The target was a rhodanese-related sulfurtransferase from Kaistia. Its binding site comprised the end of a helix, short stretches of strand and the adjoining loops.

Target sequence: MTRSLKSLDAQAVARLQKEGALLVDVREPGEYAQAHIPGSQNIALSRLDVSELPLAPEQRVVFFCAGGTRTSNNASRLVAKAGRAEAYVMQGGISAWRSAGLPVESVQRDPAKDAQPGQSFFSRLLGR

Starting nanobody (VHH) binder: EVQLVESGGGLVQAGGSLRLSCVASGITSVNVYMAWYRQPPGNERDWVATITMNKVFYADSVKGRFTVSRDNAKNTLYLQMNSLEPEDTATYYCWDQVRQIWGQGTLVTVSS

The two are predicted to dock like this:
Amino acid sequence: MTRSLKSLDAQAVARLQKEGALLVDVREPGEYAQAHIPGSQNIALSRLDVSELPLAPEQRVVFFCAGGTRTSNNASRLVAKAGRAEAYVMQGGISAWRSAGLPVESVQRDPAKDAQPGQSFFSRLLGR
Amino acid sequence: EVQLVESGGGLVQAGGSLRLSCVASGITSVNVYMAWYRQPPGNERDWVATITMNKVFYADSVKGRFTVSRDNAKNTLYLQMNSLEPEDTATYYCWDQVRQIWGQGTLVTVSS
Repeated sequence: MTRSLKSLDAQAVARLQKEGALLVDVREPGEYAQAHIPGSQNIALSRLDVSELPLAPEQRVVFFCAGGTRTSNNASRLVAKAGRAEAYVMQGGISAWRSAGLPVESVQRDPAKDAQPGQSFFSRLLGR
Repeated sequence: EVQLVESGGGLVQAGGSLRLSCVASGITSVNVYMAWYRQPPGNERDWVATITMNKVFYADSVKGRFTVSRDNAKNTLYLQMNSLEPEDTATYYCWDQVRQIWGQGTLVTVSS
């Protein structure tokens, strides 16, 4: 029994998303925050084994990374995470998605929260 | 911070209807995947329904009786529950899949 993931190009992935497929970005959270596919869920490979992927029955899932290498190198882990769900990888990752002219967005950062990088959780606890 | 607050639960007789609401603060267009789960007393949390961009998936046990909808202008997810049965008794939770955030839950009790 073969447990590999089928590859789809970005246009096919966009069609599946419109049909209810969940797009799962396996890049690290910082990469996701800078630019990500609208509606995608971020489950970083570094946290894959401890992350839940609750899918509706018959909901398909498409995994992707930046350019396809991380998903290719981790295919067996991704197949296992998907369980019985029909699962795919996006050929060329988010790079191919952007090259196809498909939408991306970013998480808006609050500059005030970044202006004090030296403040620590422990400083606040000790002050109480 | 994103928070989810469910409301609309209560006591209802079998055959009755309730409409649950889940109000989300901070929801943006990126939160296209939302779900309803329920936890019967003393049992595990069960999936009820998932709303995506263009499609809603329902558990077989609620199909035809429950309807999920969303009002993006009010950042509110709804669960319309019709033809309620005692087996629908549970605490109902909404879930934001993108942010992996659960609401606090609202109790629905269906009596005979």

All structures and binding effects here were predicted by computation, and none was measured. Numbering is sequential along each chain, with no antibody scheme applied.

Initially, the binder's CDR1 loop lay against target Ala21, Leu22 and Gly39, while CDR2 reached from target Gln17, Lys18 and Gly20 to Ala56 and Gln59. CDR3 met target Leu22, Gln41 and Pro54, and framework Trp47 covered target Ala56 and Pro57. Each step modified the current lead, the best design up to that point.

## Step 1: Phe57 to Thr

Binder Phe57, in CDR2, rested against target Gly20, Ala56 and Gln59. With Thr there, the binder was predicted to bind far less tightly. No reliable pose emerged, but the short side chain probably could not cover the same surface.

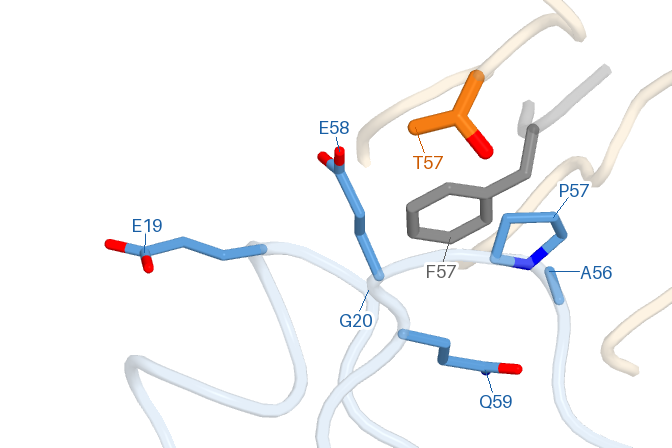
Phe57 to Thr, with the old side chain gray, the new one orange and target residues, including Gly20, Ala56 and Gln59, blue. These views use one predicted model apiece and draw its polar contacts as dashes; the text goes by what most predictions agree on, which may be fewer bonds.

## Step 2: Gln97 to Ala, Gln100 to Asn

In CDR3, Gln97 contacted target Leu22 and Gln41 and hydrogen-bonded to the Pro54 backbone, while binder Gln100 grazed target Gln41 and Glu52. Once both were replaced, binding was expected to decrease. The pose was uncertain; losing the Gln97 contacts was a plausible cause, though neither replacement was tested alone.

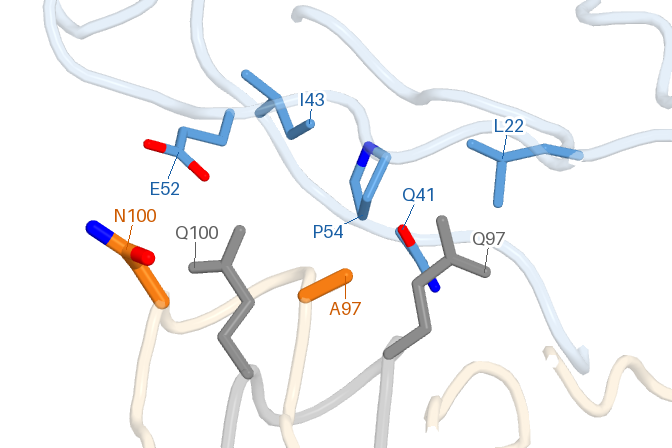
Gln97 to Ala and Gln100 to Asn, near target Leu22, Gln41, Glu52 and Pro54.

## Step 3: Phe57 to Asn

A small amide replaced the ring lying on target Gly20, Ala56 and Gln59. When this was modeled, the complex was greatly destabilized. The binder could not be placed reliably, but the result again suggested a need for broad nonpolar contact.

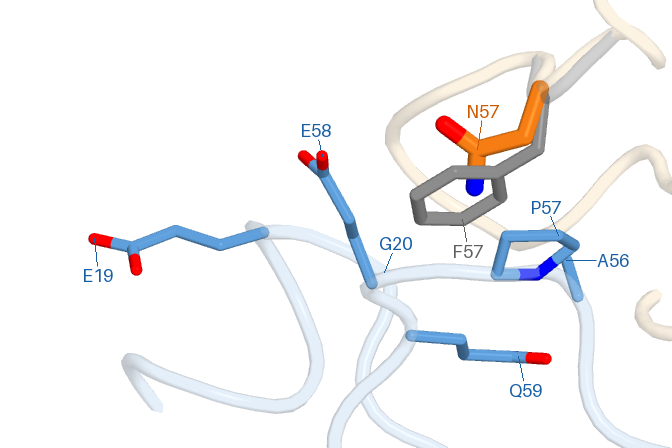
Phe57 to Asn, overlaid on the earlier pose, near target Gly20, Ala56 and Gln59.

## Step 4: Thr50 to Ile

Thr50, in CDR2, only brushed target Ala56. For Ile, predicted binding was lower. It contacted target Leu55 and Ala56, but the binder shifted, and its Tyr33 traded packing against target Ala21 for Gly39. The extra bulk may have displaced a better arrangement.

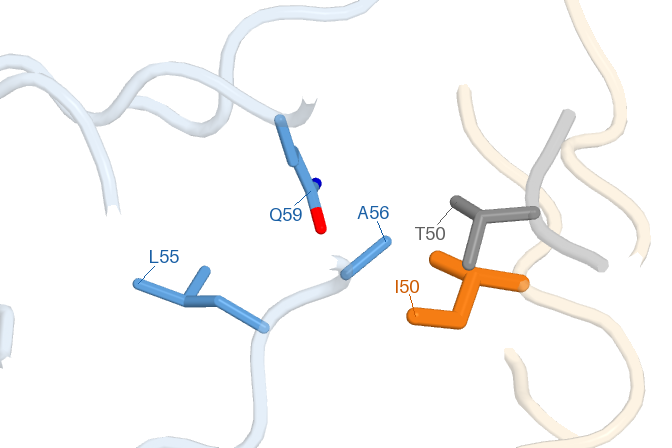
Thr50 to Ile, near target Leu55, Ala56 and Gln59.

## Step 5: Asn31 to Phe

Asn31, in CDR1, had no persistent target contact. With Phe, the modeled binder appeared to bind more tightly, and it became the current lead. Phe31 also lacked a steady partner, but binder Tyr33 gained contact with target Gly39, and binder Gln97 a hydrogen bond to target Gln59. The benefit was presumably indirect.

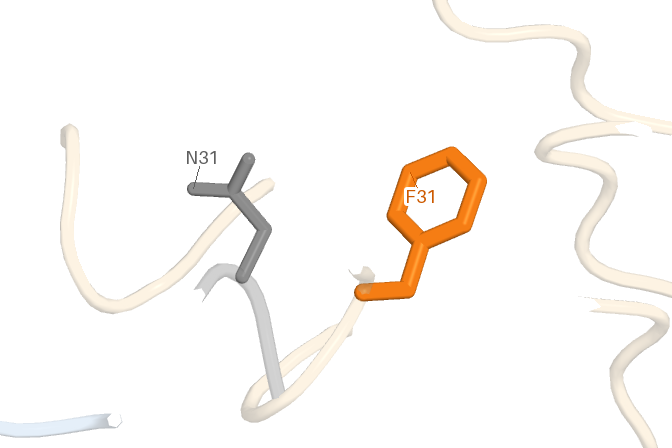
Asn31 to Phe, with no target residue close enough to draw.

## Step 6: Met53 to Tyr

Met53, in CDR2, lay against Gln17 of the target helix. Once Tyr was introduced, binding was expected to increase, and the replacement was kept. Tyr53 covered both target Gln17 and Lys18, while binder Tyr33 left target Gly39 and hydrogen-bonded to the Gln17 backbone. A flat ring probably suited the aliphatic stems of these long polar side chains.

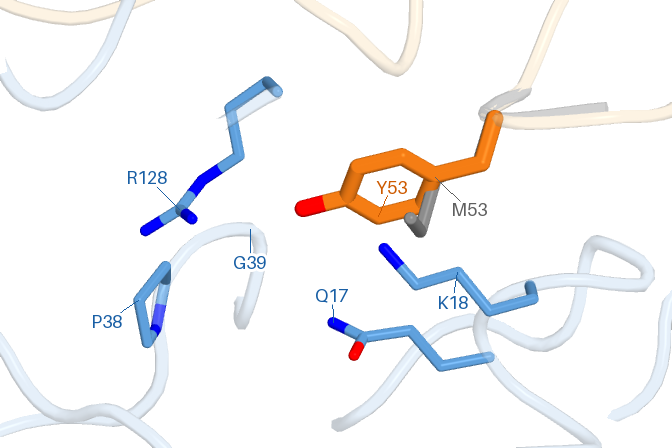
Met53 to Tyr, with the old binder overlaid on the new pose, near target Gln17, Lys18 and Pro38.

## Step 7: Val32 to Asn, Thr52 to Ala

In the current lead, Val32 in CDR1 had no lasting target contact, and Thr52 in CDR2 sat against target Gly20. When the pair of replacements was modeled, the complex was stabilized, and both were carried forward.

Ala52 still met target Gly20, binder Thr50 settled against target Ala56, and binder Tyr33 regained target Gly39 while losing its Gln17 bond. Packing of binder Asn54 and Phe57 against target Lys18 and Gly20, respectively, was lost. A smaller side chain facing glycine may have eased the fit, but the two effects could not be separated.

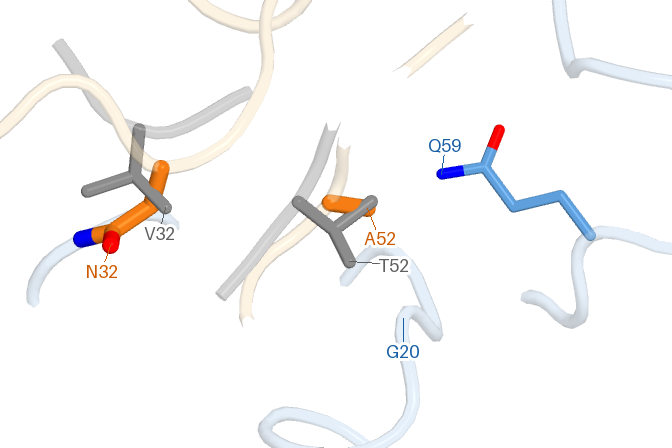
Thr52 to Ala and Val32 to Asn, with target Gly20 and Gln59.

## Step 8: Tyr33 to Pro, Phe57 to Trp

Binder Tyr33 hydrogen-bonded to the target Ala21 backbone and contacted Ala21, Leu22 and Gly39; binder Phe57 now lay on target Ala56, Glu58 and Gln59. For the double replacement, computed binding was lower.

Trp57 covered target Gly20, Ala56 and Gln59 and bonded to the Pro57 backbone, but Pro33 only skimmed target Leu22 and Gly39. Binder Asn54 lost its bonds to target Lys18, binder Val98 moved from target Gln41 to Ser40, and binder Phe31 reached target Pro38. Proline, which cannot donate a hydrogen bond, seemed the likelier cause but was not isolated.

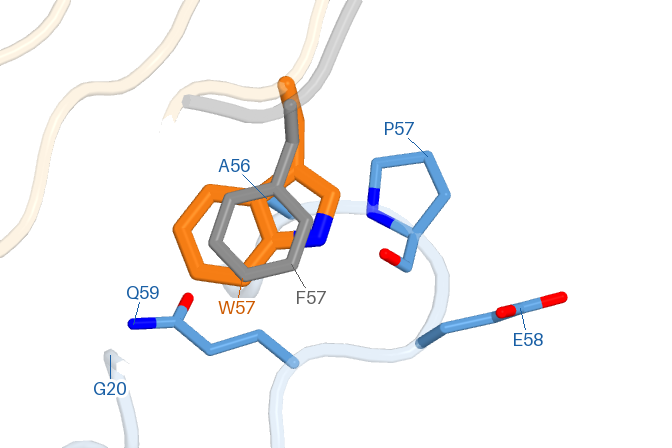
Phe57 to Trp, near target Gly20, Ala56, Pro57 and Gln59.

## Step 9: Phe57 to Ser

This replacement removed the ring spanning target Ala56, Glu58 and Gln59. With Ser, the binder was predicted to bind less tightly. Ser57 found no steady partner, and binder Trp47 lost target Ala56, suggesting that the ring also supported its neighbor's packing.

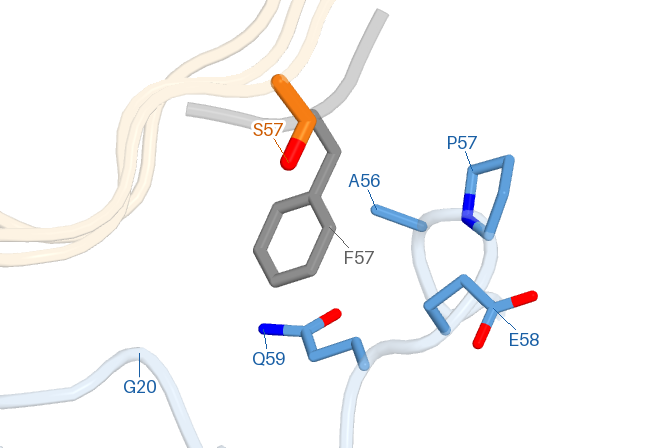
Phe57 to Ser, with target Ala56, Glu58 and Gln59.

## Step 10: Phe57 to Gln

A longer polar side chain took the ring's place by target Ala56, Glu58 and Gln59. Binding of this variant was expected to fall below that of the current lead. Gln57 hydrogen-bonded to the target Pro57 backbone, but binder Trp47 again lost target Ala56. The bond apparently did not repay the lost packing.

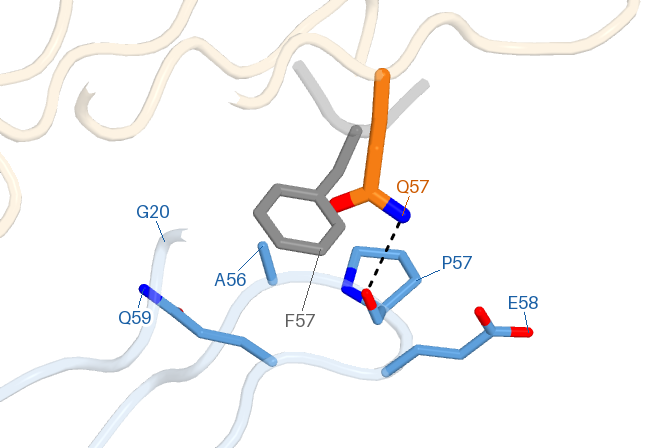
Phe57 to Gln, near target Ala56, Pro57 and Gln59.

## Step 11: Tyr53 to Phe

Binder Tyr53 lay across target Gln17 and Lys18 and, in the current lead, hydrogen-bonded to Gln17. When Phe was modeled, the complex was essentially unaffected, so Tyr stayed. The packing survived without the bond, implying that the ring mattered more than its hydroxyl.

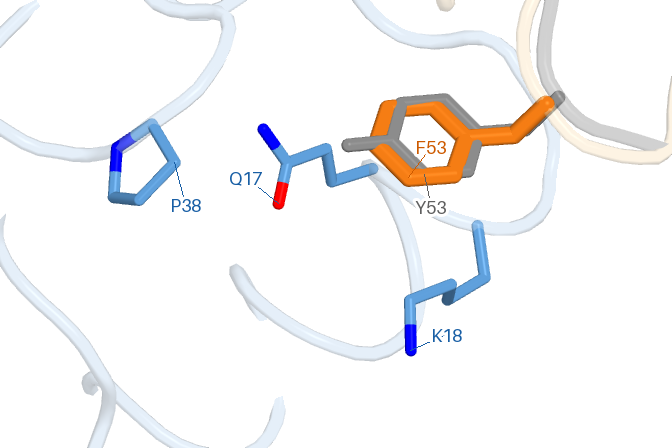
Tyr53 to Phe, near target Gln17, Lys18 and Pro38.

## Step 12: Thr28 to Ile

Thr28, in CDR1, made no regular target contact. For Ile, predicted binding was about steady, and Thr was retained. Ile28 likewise had no partner. Binder Gln100 gained contact with target Pro54 and a bond to the Glu52 backbone, without evident benefit.

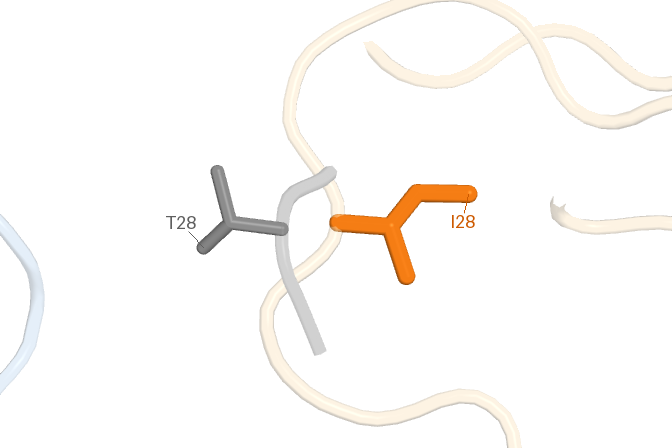
Thr28 to Ile, with no target residue within drawing range.

## Step 13: Asn54 to Lys

Asn54, in CDR2, hydrogen-bonded to the target Lys18 backbone through both its main chain and its side chain. With Lys, the modeled binder appeared to bind about as tightly, and the current lead stood. Lys54 merely grazed target Lys18, so those bonds probably offered little over bonds to water.

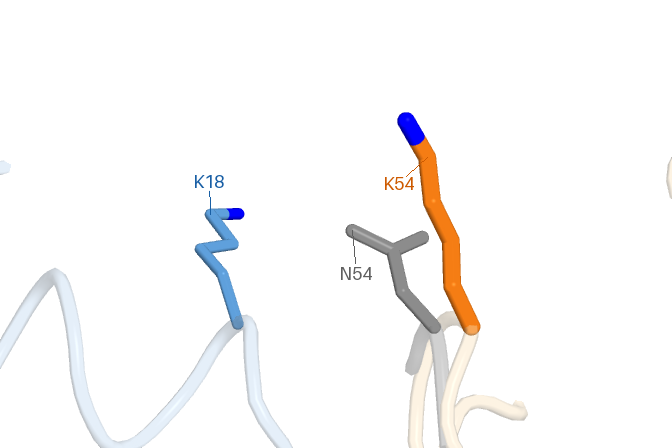
Asn54 to Lys, beside target Lys18.

## Step 14: Val98 to Met

Val98, in CDR3, rested on target Gln41. Once Met took its place, binding was expected to decrease sharply. Met98 lay against target Gly39 instead, and binder Tyr33 lost that contact. Compact, branched valine seemed to fit beside the target strand better than a long side chain.

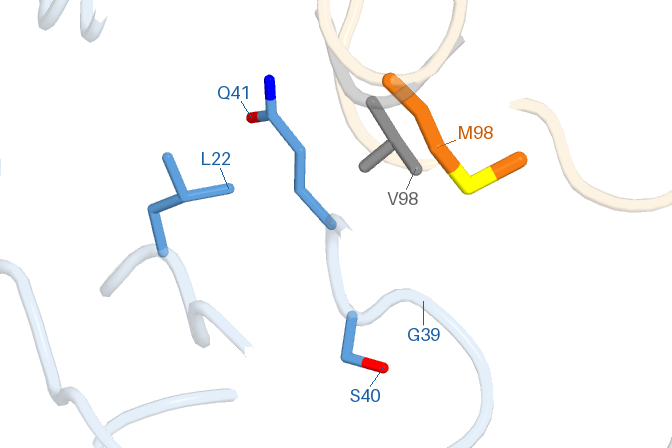
Val98 to Met, near target Leu22, Gly39 and Gln41.

## Step 15: Asn54 to Tyr, Val98 to Arg

Binder Asn54 bonded to the target Lys18 backbone, and binder Val98 touched target Gln41. When both replacements were modeled, the complex was strongly destabilized. Tyr54 lay against target Lys18 and Arg98 formed a salt bridge with target Glu105, but the pose moved: binder Phe57 gained target Gly20, and binder Tyr33 lost packing against target Ala21. Another long residue at position 98 may have been responsible, although Tyr54 could have contributed.

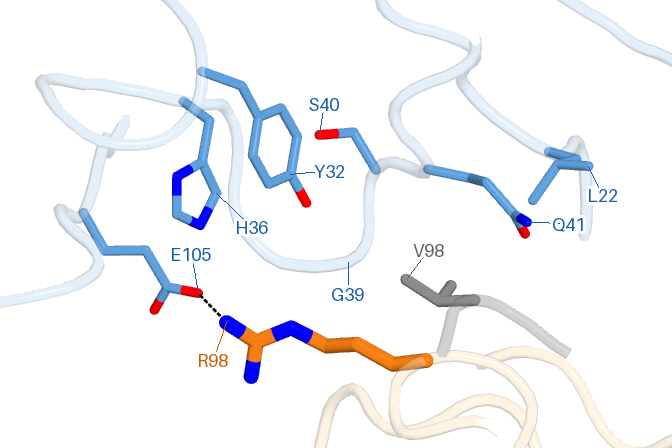
Val98 to Arg, near target Gly39, Gln41 and Glu105.

## Step 16: Tyr53 to Ser

Binder Tyr53 covered target Gln17 and Lys18 and bonded to Gln17. For Ser, computed binding was lower. Ser53 still touched target Lys18 and bonded to the Gln17 backbone, but no longer packed against Gln17. New hydrogen bonds from binder Tyr33 and Gln100 apparently could not make up for the ring.

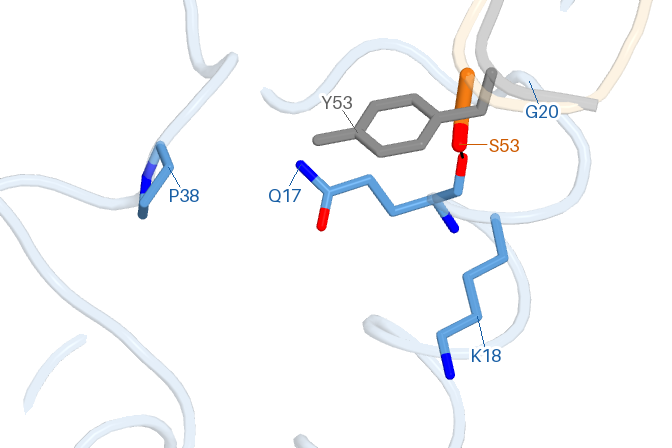
Tyr53 to Ser, near target Gln17, Lys18 and Gly20.

## Step 17: Asn54 to Lys, Phe57 to Trp

Binder Asn54 held the target Lys18 backbone, and binder Phe57 spanned target Ala56, Glu58 and Gln59. Once both were replaced, binding was expected to stay roughly level, and neither replacement was adopted. Lys54 had no stable contact, while Trp57 repeated its contacts from step 8. Since Lys54 alone had been neutral, Trp appeared to be an adequate ring here, which pointed further toward Pro33 as the earlier liability.

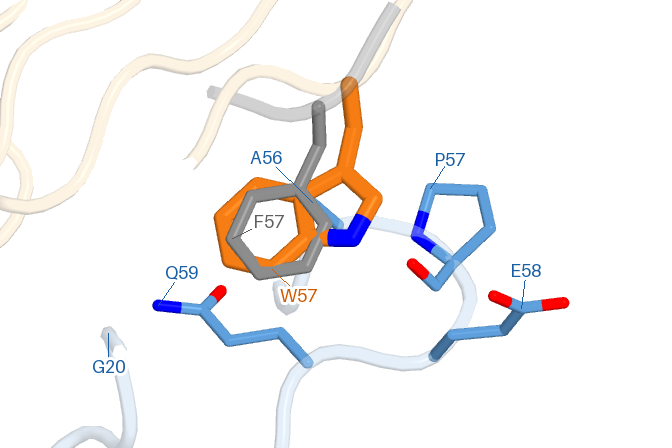
Phe57 to Trp, with target Gly20, Ala56, Pro57 and Gln59.

## Step 18: Phe57 to Asp

A carboxylate replaced the ring on target Ala56, Glu58 and Gln59. In the model, the complex was greatly destabilized. Asp57 made no lasting contact, and binder Trp47 lost target Ala56. Repulsion from target Glu58 may have compounded the missing packing.

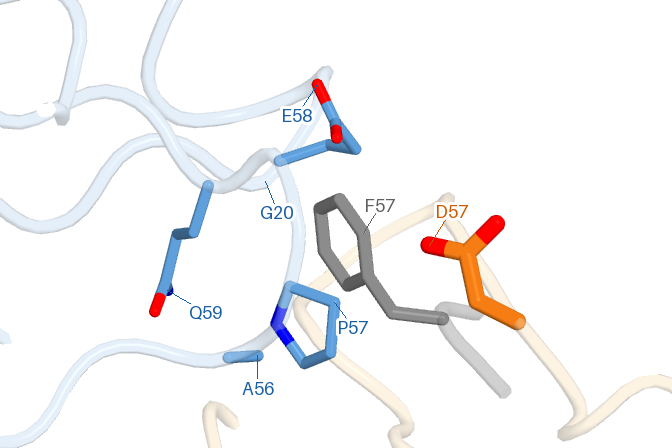
Phe57 to Asp, with target Ala56, Glu58 and Gln59.

## Final design

The best design came from step 7 and carried Asn31 to Phe, Val32 to Asn, Thr52 to Ala and Met53 to Tyr. It was predicted to bind far better than the start, with a confidently modeled interface.

Final sequence: EVQLVESGGGLVQAGGSLRLSCVASGITSVFNYMAWYRQPPGNERDWVATIAYNKVFYADSVKGRFTVSRDNAKNTLYLQMNSLEPEDTATYYCWDQVRQIWGQGTLVTVSS

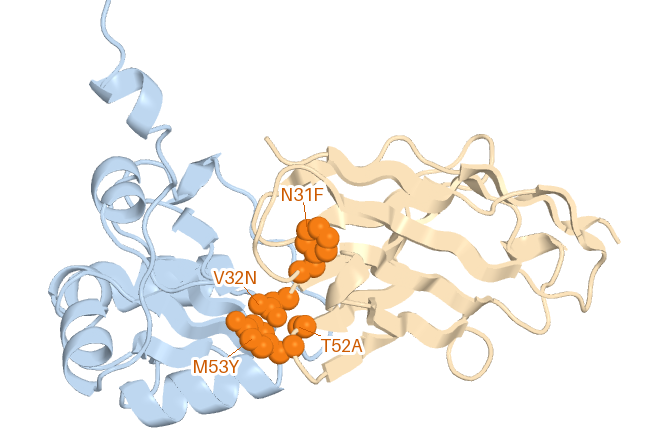
The final complex, with the target pale blue, the binder pale orange and side chains that differ from the start as orange spheres.

The predictions favored aromatic cover on two target patches: Phe or apparently Trp at binder position 57 over the loop from Ala56 to Gln59, and Tyr or Phe at binder position 53 against helical Gln17 and Lys18. They also favored Phe31, probably indirectly, and Asn32 together with Ala52. Binder Trp47 and Trp95 covered target Pro57 and Pro54 but were never varied. Binder Tyr33 and Gln97 combined packing with bonds to the target backbone and seemed worth keeping, though each was only replaced in a pair. Binder positions 28 and 54 tolerated Ile and Lys, respectively.

On the binder, the predictions argued against polar or acidic substitutes for the ring at 57, Ser at 53, the bulkier Ile for Thr50, and long side chains for Val98. Added hydrogen bonds or a salt bridge did not rescue variants that had lost close packing at these positions.